# Reshaping a nanobody against a Paracoccus DUF6950 protein

The starting design is a nanobody that rests all three of its binding loops, the CDRs, against a largely helical face of a DUF6950 domain-containing protein from Paracoccus.

Target: MADRLGAFVEATASRPWDWATDNCTFWVADWALMRWGADFAARYRDRCRSEADAAALTAGGLVALVEPEIALPRKDAPAEGDIGVIEFRGRQVSAIWSGSHWLIRTPRGVAMVRARAIAIWGD

Starting nanobody: QVQLQESGGGLVEAGGSLRLSCLGSGLISDFLLVGWFRQAPGKEREFVASIPTFGDWTNYADSVKGRFTISRDNAKNTVYLQMSSLKPEDTAVYYCAGYSGGGGWVWGQGTQVTVSS

Co-folded model of the target and the binder:
């Protein structure tokens, strides 16, 4: 798992931030597609082109937006490579569990953070 | 933009085997993921299998698990789908697809697989 997650981060970390293609949620959705073969963000990718679009889509909460699209079981604790929604600086943010920290995609790259998980999914 | 070309399709009897190949006009390693999809007449295109270009894990649709194997040969710039124990319901046009992230898929033209009952 660590080699796979490390390889994903290396392949994607230098991509420029883009609200349509490379943001915190779509980055995690790309991981889920590669890991489990299903893209939980598929229906939203055409509807997001800007920060304002992202704010409108997530107005009811990020968990509420993505959970109906995620076929994986909800979990109480993450295992390495599991996905989640965390509380970070007063916002819900999509993240990948590294085994010790949550990984998030930011405009400056990939950051490792410690944060409270609101929801966790995995196999 | 890398173009993908499938080969290896054909007519085969139920229980038989075929190996599909997907060759890129440029480096397949420029994708994050290569996958196989199929579309039977009157049905929507469905996922079959995928393999990342930088790892060895694979994903399969439940309907093909244990019968189909996806693999990658980086030296030959090729992704394969080994199909075994074929059934008439596997009859479809099979598409190779490369994924660059952010919802961006590049599709091949497809290769017909027909499994006689």
């Amino acid at each position: 798992m660590a080699d796979r997650l490390g390889a994903f981060v290396e392949a994607t970390a230098s991509r420029p931030w883009d609200w349509a293609t490379d943001n915190c949620t779509f980055w995690v959705a790309d991981w889920a597609l590669m890991r489990w073969g299903a893209d939980f963000a598929a229906r939203y990718r055409d509807r997001c082109r800007s920060e304002a679009d992202a704010a409108a889509l997530t107005a009811g909460g990020l968990v509420a937006l993505v959970e109906p699209e995620i076929a994986l079981p909800r979990k109480d604790a993450p295992a390495e490579g599991d996905i989640g929604v965390i509380e970070f600086r007063g916002r819900q943010v999509s993240a990948i569990w590294s085994g010790s920290h949550w990984l998030i995609r930011t405009p400056r790259g990939v950051a490792m953070v410690r944060a409270r998980a609101i929801a966790i999914w995995g196999d | 933009q890398v173009q993908l070309q499938e080969s290896g399709g054909g007519l085969v009897e139920a229980g038989g085997s075929l190996r599909l190949s997907c060759l890129g006009s440029g480096l397949i390693s420029d994708f994050l993921l290569v996958g196989w999809f199929r579309q039977a007449p009157g049905k929507e295109r469905e996922f079959v299998a995928s393999i990342p270009t930088f790892g060895d894990w694979t994903n399969y649709a439940d309907s093909v698990k244990g019968r189909f194997t996806i693999s990658r040969d980086n030296a030959k710039n090729t992704v394969y789908l080994q199909m075994s124990s074929l059934k008439p319901e596997d009859t479809a046009v099979y598409y190779c697809a490369g994924y660059s992230g952010g919802g961006g898929w590049v599709w091949g033209q497809g290769t017909q697989v027909t499994v006689s009952s």

Structures and binding effects here are all computed, not measured, and may be mistaken. Numbering runs sequentially along each chain, without an antibody scheme.

The binder's L32 and L33 in CDR1 and F54 and W57 in CDR2 gather around the target's M34. In CDR3, Y99, S100 and G102 form hydrogen bonds to a charged patch made of the target's R15, D30 and R45. Each candidate mutates the running best, initially this design, and is compared with it.

1. L32Y/G102L changes a CDR1 leucine lying against the target's T12 and M34, and a CDR3 glycine whose backbone bonds to target D30. The candidate is a much poorer predicted binder, with no reliable pose. Either larger side chain might crowd the interface.

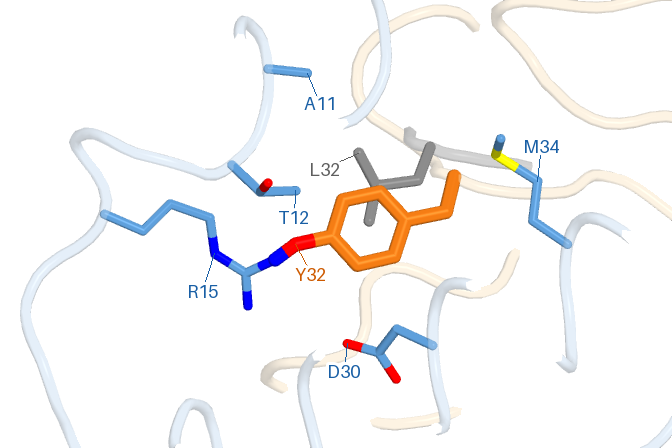
L32Y near target T12, R15, D30 and M34, with the old side chain in gray, the new one in orange and target residues in blue. Each close-up shows one of several predicted models, with close polar atoms joined by dashes; the description keeps to bonds found in a majority of the models.

2. P52A/S100L replaces a CDR2 proline that grazes target M34 and a serine whose backbone bonds to target R15. This is a better predicted binder, and both mutations enter the running best. A52 settles against M34 and L100 keeps the backbone bond, though binder L32 leaves T12. Removing the proline ring may let CDR2 sit more snugly, but either mutation could be responsible.

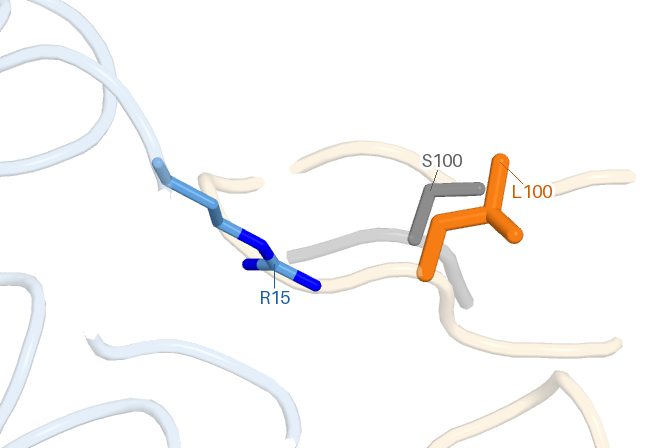
S100L beside target R15.

3. L100R/G101L alters the residue bonded to target R15 and the next glycine, which brushes R15 and D30. Predicted binding is far poorer. L101 reaches target T12 and binder L32 meets D30, but R100 holds no steady contact and G102 loses its bond to D30. Charge repulsion from R15 or extra bulk at 101 may displace the loop.

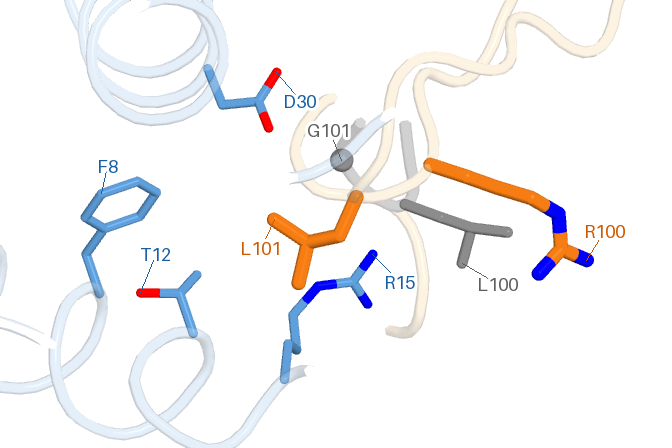
L100R/G101L with target F8, T12, R15 and D30.

4. N59K swaps out an asparagine that bonds to the backbone of target R35 and lies against W36 and G37. The result is a poorer predicted binder. Lysine only skims W36 and G37, and binder A52 comes off M34. A short amide probably suits this backbone edge better than a long, charged chain.

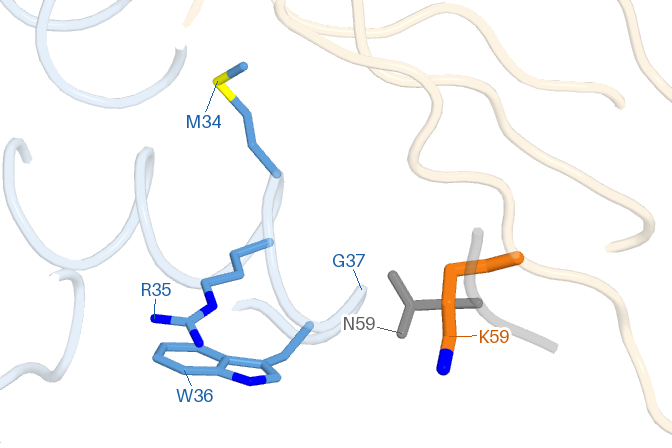
N59K alongside target M34, R35, W36 and G37.

5. G104R puts a side chain on a CDR3 glycine that has no lasting contact with the target. It gives a better predicted binder and joins the running best. The arginine forms a salt bridge with target D22, which apparently outweighs sitting near the similarly charged R15.

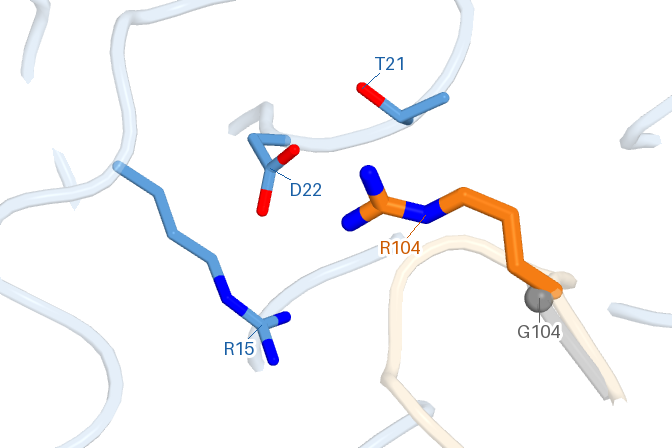
G104R with target R15, T21 and D22.

6. G102S/G103A changes the glycine bonded to target D30 and its neighbor, which lightly touches D30 and R45. The pair makes a much poorer predicted binder. S102 keeps the backbone bond and adds hydrogen bonds to target R15, T21 and D22, while A103 just grazes R45. However, binder R104 loses its salt bridge, perhaps because serine competes for D22.

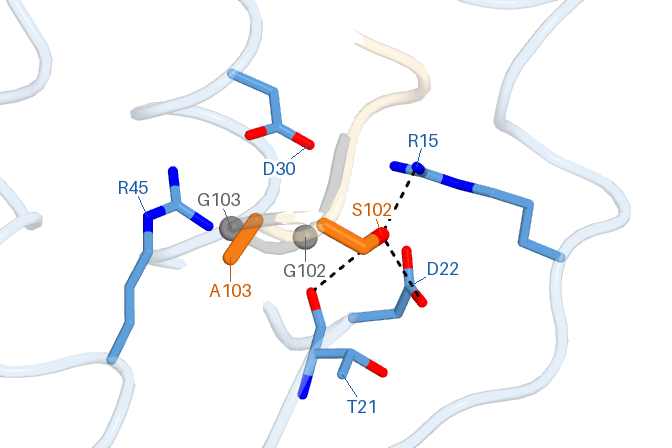
G102S/G103A among target R15, T21, D22, D30 and R45.

7. L100W/G102S mutates the residues whose backbones bond to target R15 and D30. This candidate is predicted to bind much more poorly. W100 merely brushes R15, S102 makes the same bonds as in candidate 6, and the R104 salt bridge again disappears. The repeat casts suspicion on serine, though it is never tested alone. Extra hydrogen bonds need not help when other contacts are lost.

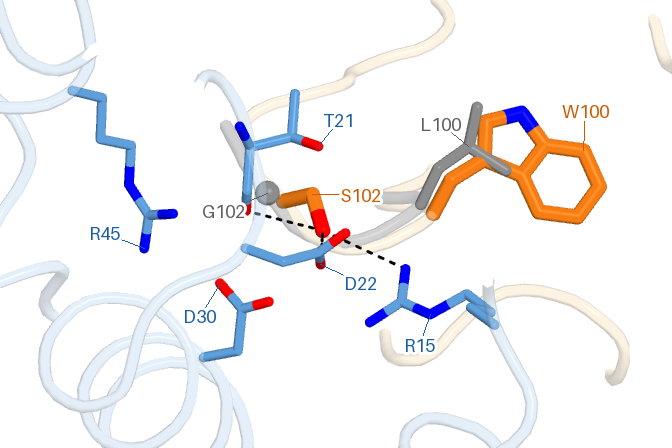
L100W/G102S with target R15, T21, D22, D30 and R45.

8. L32P/Y99F replaces the leucine now resting on target F8 and T12, and a tyrosine that lies on target D30 and L33 and bonds to D30 and R45. Predicted binding falls sharply, and no dependable pose emerges. Proline may distort CDR1, and phenylalanine lacks the hydroxyl that suits those charged partners.

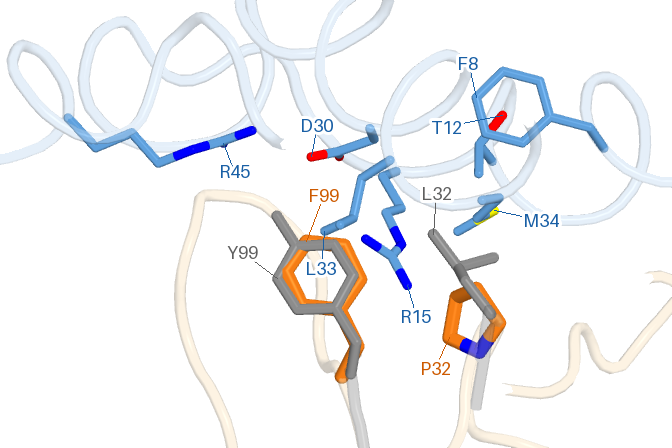
L32P/Y99F near target F8, T12, R15, D30, L33, M34 and R45.

9. G55A adds a methyl group to a CDR2 glycine that skims target R4. Predicted binding is about the same, so the running best stays. A55 grazes target A7. Binder L33 shifts from target L33 to M34 and N59 bonds to the M34 backbone, while L32 leaves F8 and A52 leaves M34. These exchanges seem to cancel out.

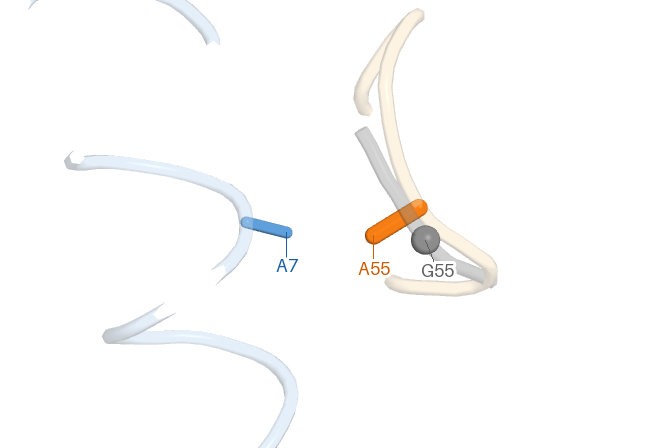
G55A beside target A7, with the old binder laid onto the new pose.

10. L32R/S50P changes the leucine on target F8 and T12, and a CDR2 serine in slight contact with target G37. A far poorer predicted binder results, without a trustworthy pose. A charge may be unwelcome against F8, or proline may disrupt the strand leading into the loop.

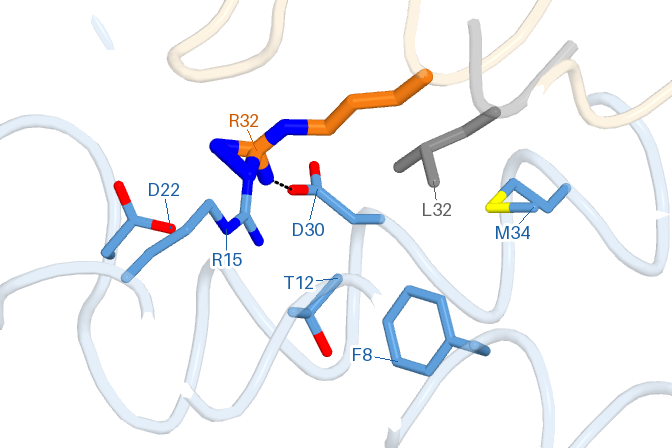
L32R amid target F8, T12, R15, D22, D30 and M34.

11. G101K replaces the CDR3 glycine that brushes target R15 and D30. It is a much poorer predicted binder, and the model finds no convincing placement. Together with candidate 3, this suggests that the loop needs glycine's small size or flexibility here.

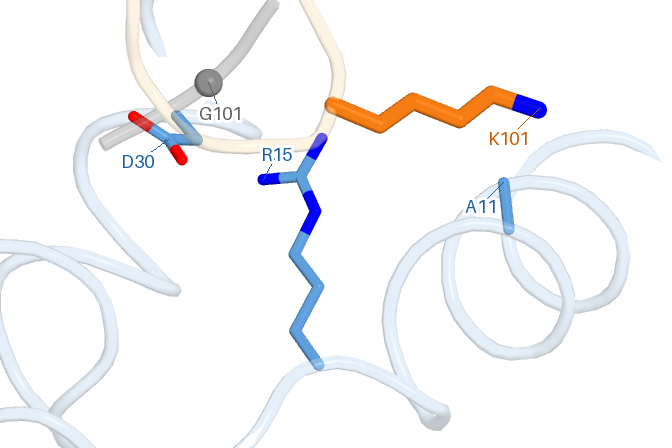
G101K near target A11, R15 and D30, with the variant laid onto the earlier design's pose.

12. G55N/G102M mutates the glycine near target R4 and the one bonded to D30. Predicted binding is much poorer. N55 rests on target A7, and M102 keeps the backbone bond while reaching D22, F26 and W27. Binder L32 moves from F8 to R15, and binder L33 and A52 lose their packing. Accommodating the larger residues may pull the nanobody off its hydrophobic footing.

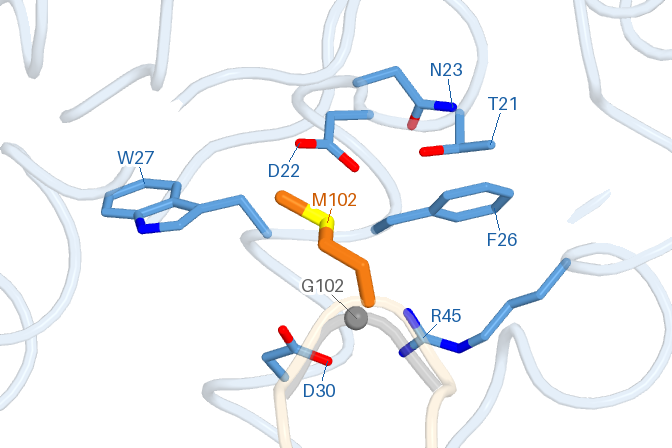
G102M among target T21, D22, N23, F26, W27, D30 and R45.

13. D56L removes a CDR2 aspartate at the fringe of target R4. The candidate is a poorer predicted binder. Leucine finds no steady partner, and although binder L33 gains M34, L32 leaves F8 and R104 loses its salt bridge. The acid may have offered a loose attraction to R4, but the local contacts do not explain the distant changes.

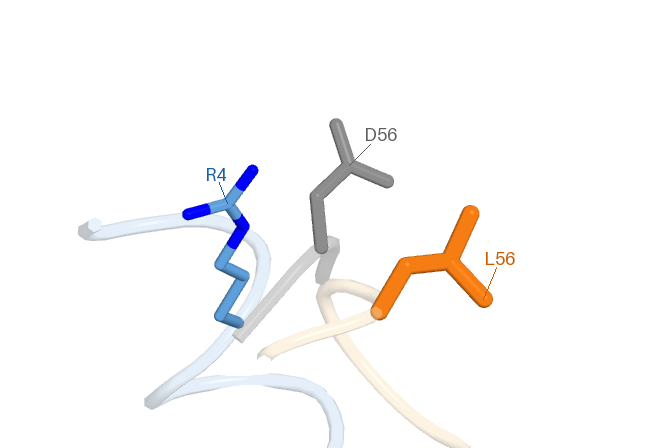
D56L beside target R4.

14. G55S/R104G changes the glycine next to target R4 and the arginine paired with target D22. The outcome is a much poorer predicted binder. Neither new residue holds a contact, and the hydrophobic packing shifts as in candidate 9. Losing the salt bridge is the likeliest cause, given candidate 5, though serine may contribute.

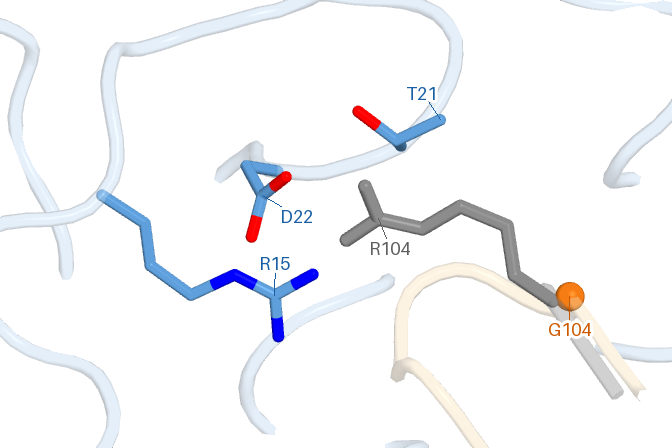
R104G with target R15, T21 and D22.

15. L33F/G55A replaces the CDR1 leucine that lies on the target's own L33, and the glycine skimming target R4. This is a better predicted binder and becomes the running best. F33 spans target L33 and M34, A55 grazes A7, and N59 bonds to the M34 backbone. Binder L32, A52 and W57 give up F8, M34 and M1, respectively. Since G55A alone is neutral, the gain probably comes from the broader ring covering this hydrophobic patch.

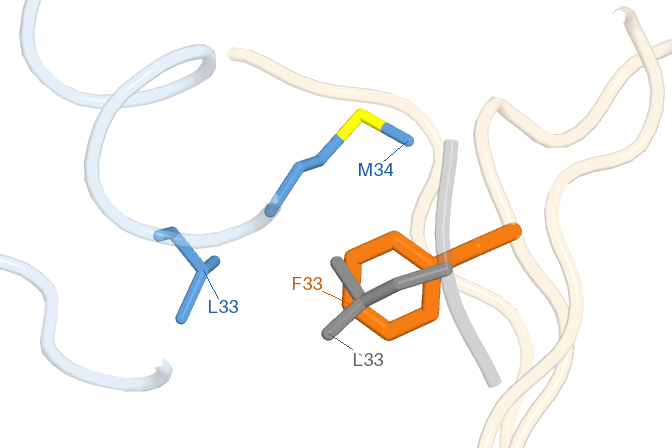
L33F against target L33 and M34.

16. F54L/G101S changes a CDR2 phenylalanine nestled against target A7, F8, A11 and M34, and the glycine brushing R15 and D30. Predicted binding is far poorer. L54 only grazes A11, and S101 only skims R15, D22 and D30. Binder W105 gains target L33, but L100 and G102 lose their backbone bonds. Leucine probably underfills the ring's site, while serine may bend CDR3 out of place.

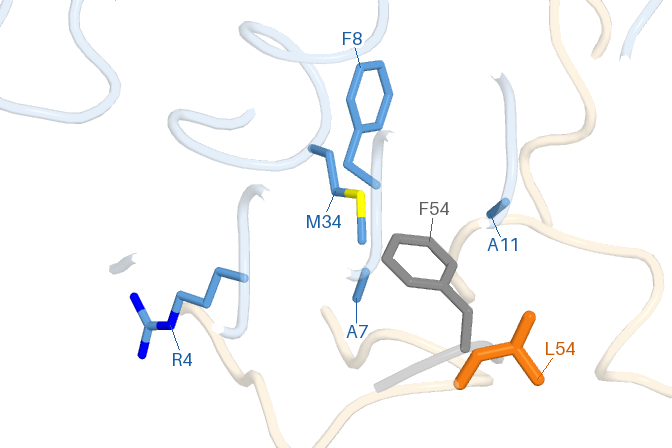
F54L with target R4, A7, F8, A11 and M34.

The overall best is candidate 15, carrying L33F/P52A/G55A/S100L/G104R. It is a much better predicted binder than the start, with a confidently modelled interface.

Final nanobody: QVQLQESGGGLVEAGGSLRLSCLGSGLISDFLFVGWFRQAPGKEREFVASIATFADWTNYADSVKGRFTISRDNAKNTVYLQMSSLKPEDTAVYYCAGYLGGGRWVWGQGTQVTVSS

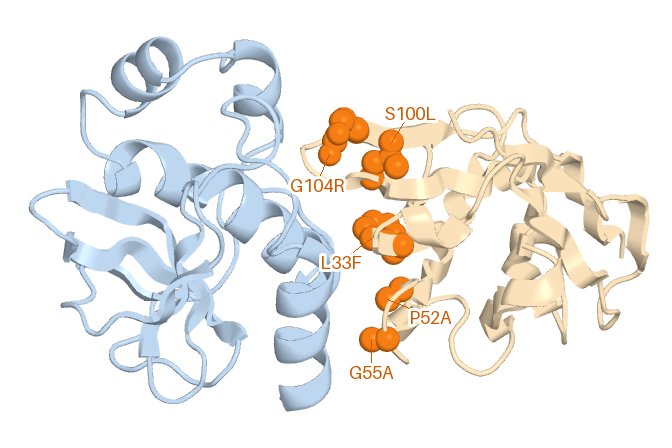
The final complex, with the target in pale blue, the binder in pale orange and side chains that differ from the start as orange spheres.

On the target's helices, the predictions favor aromatic cover around M34. Binder F33 spans target L33 and M34, F54 lies on A7, F8 and A11, and W57 rests on R4, W31 and R35, with all three touching M34. Beside them, the favored residues are leucine at 32 against T12 and asparagine at 59 for bonding to the target backbone.

At the charged patch, the predictions favor tyrosine at 99 for target D30, backbone bonds from 100 and 102 to R15 and D30, and arginine at 104 to pair with D22. They argue against lysine at 59 or 101 and leucine at 56. Every candidate that replaces L32 or a glycine from 101 to 103 is a much poorer predicted binder, so these look best left alone, although only G101 is tested by itself.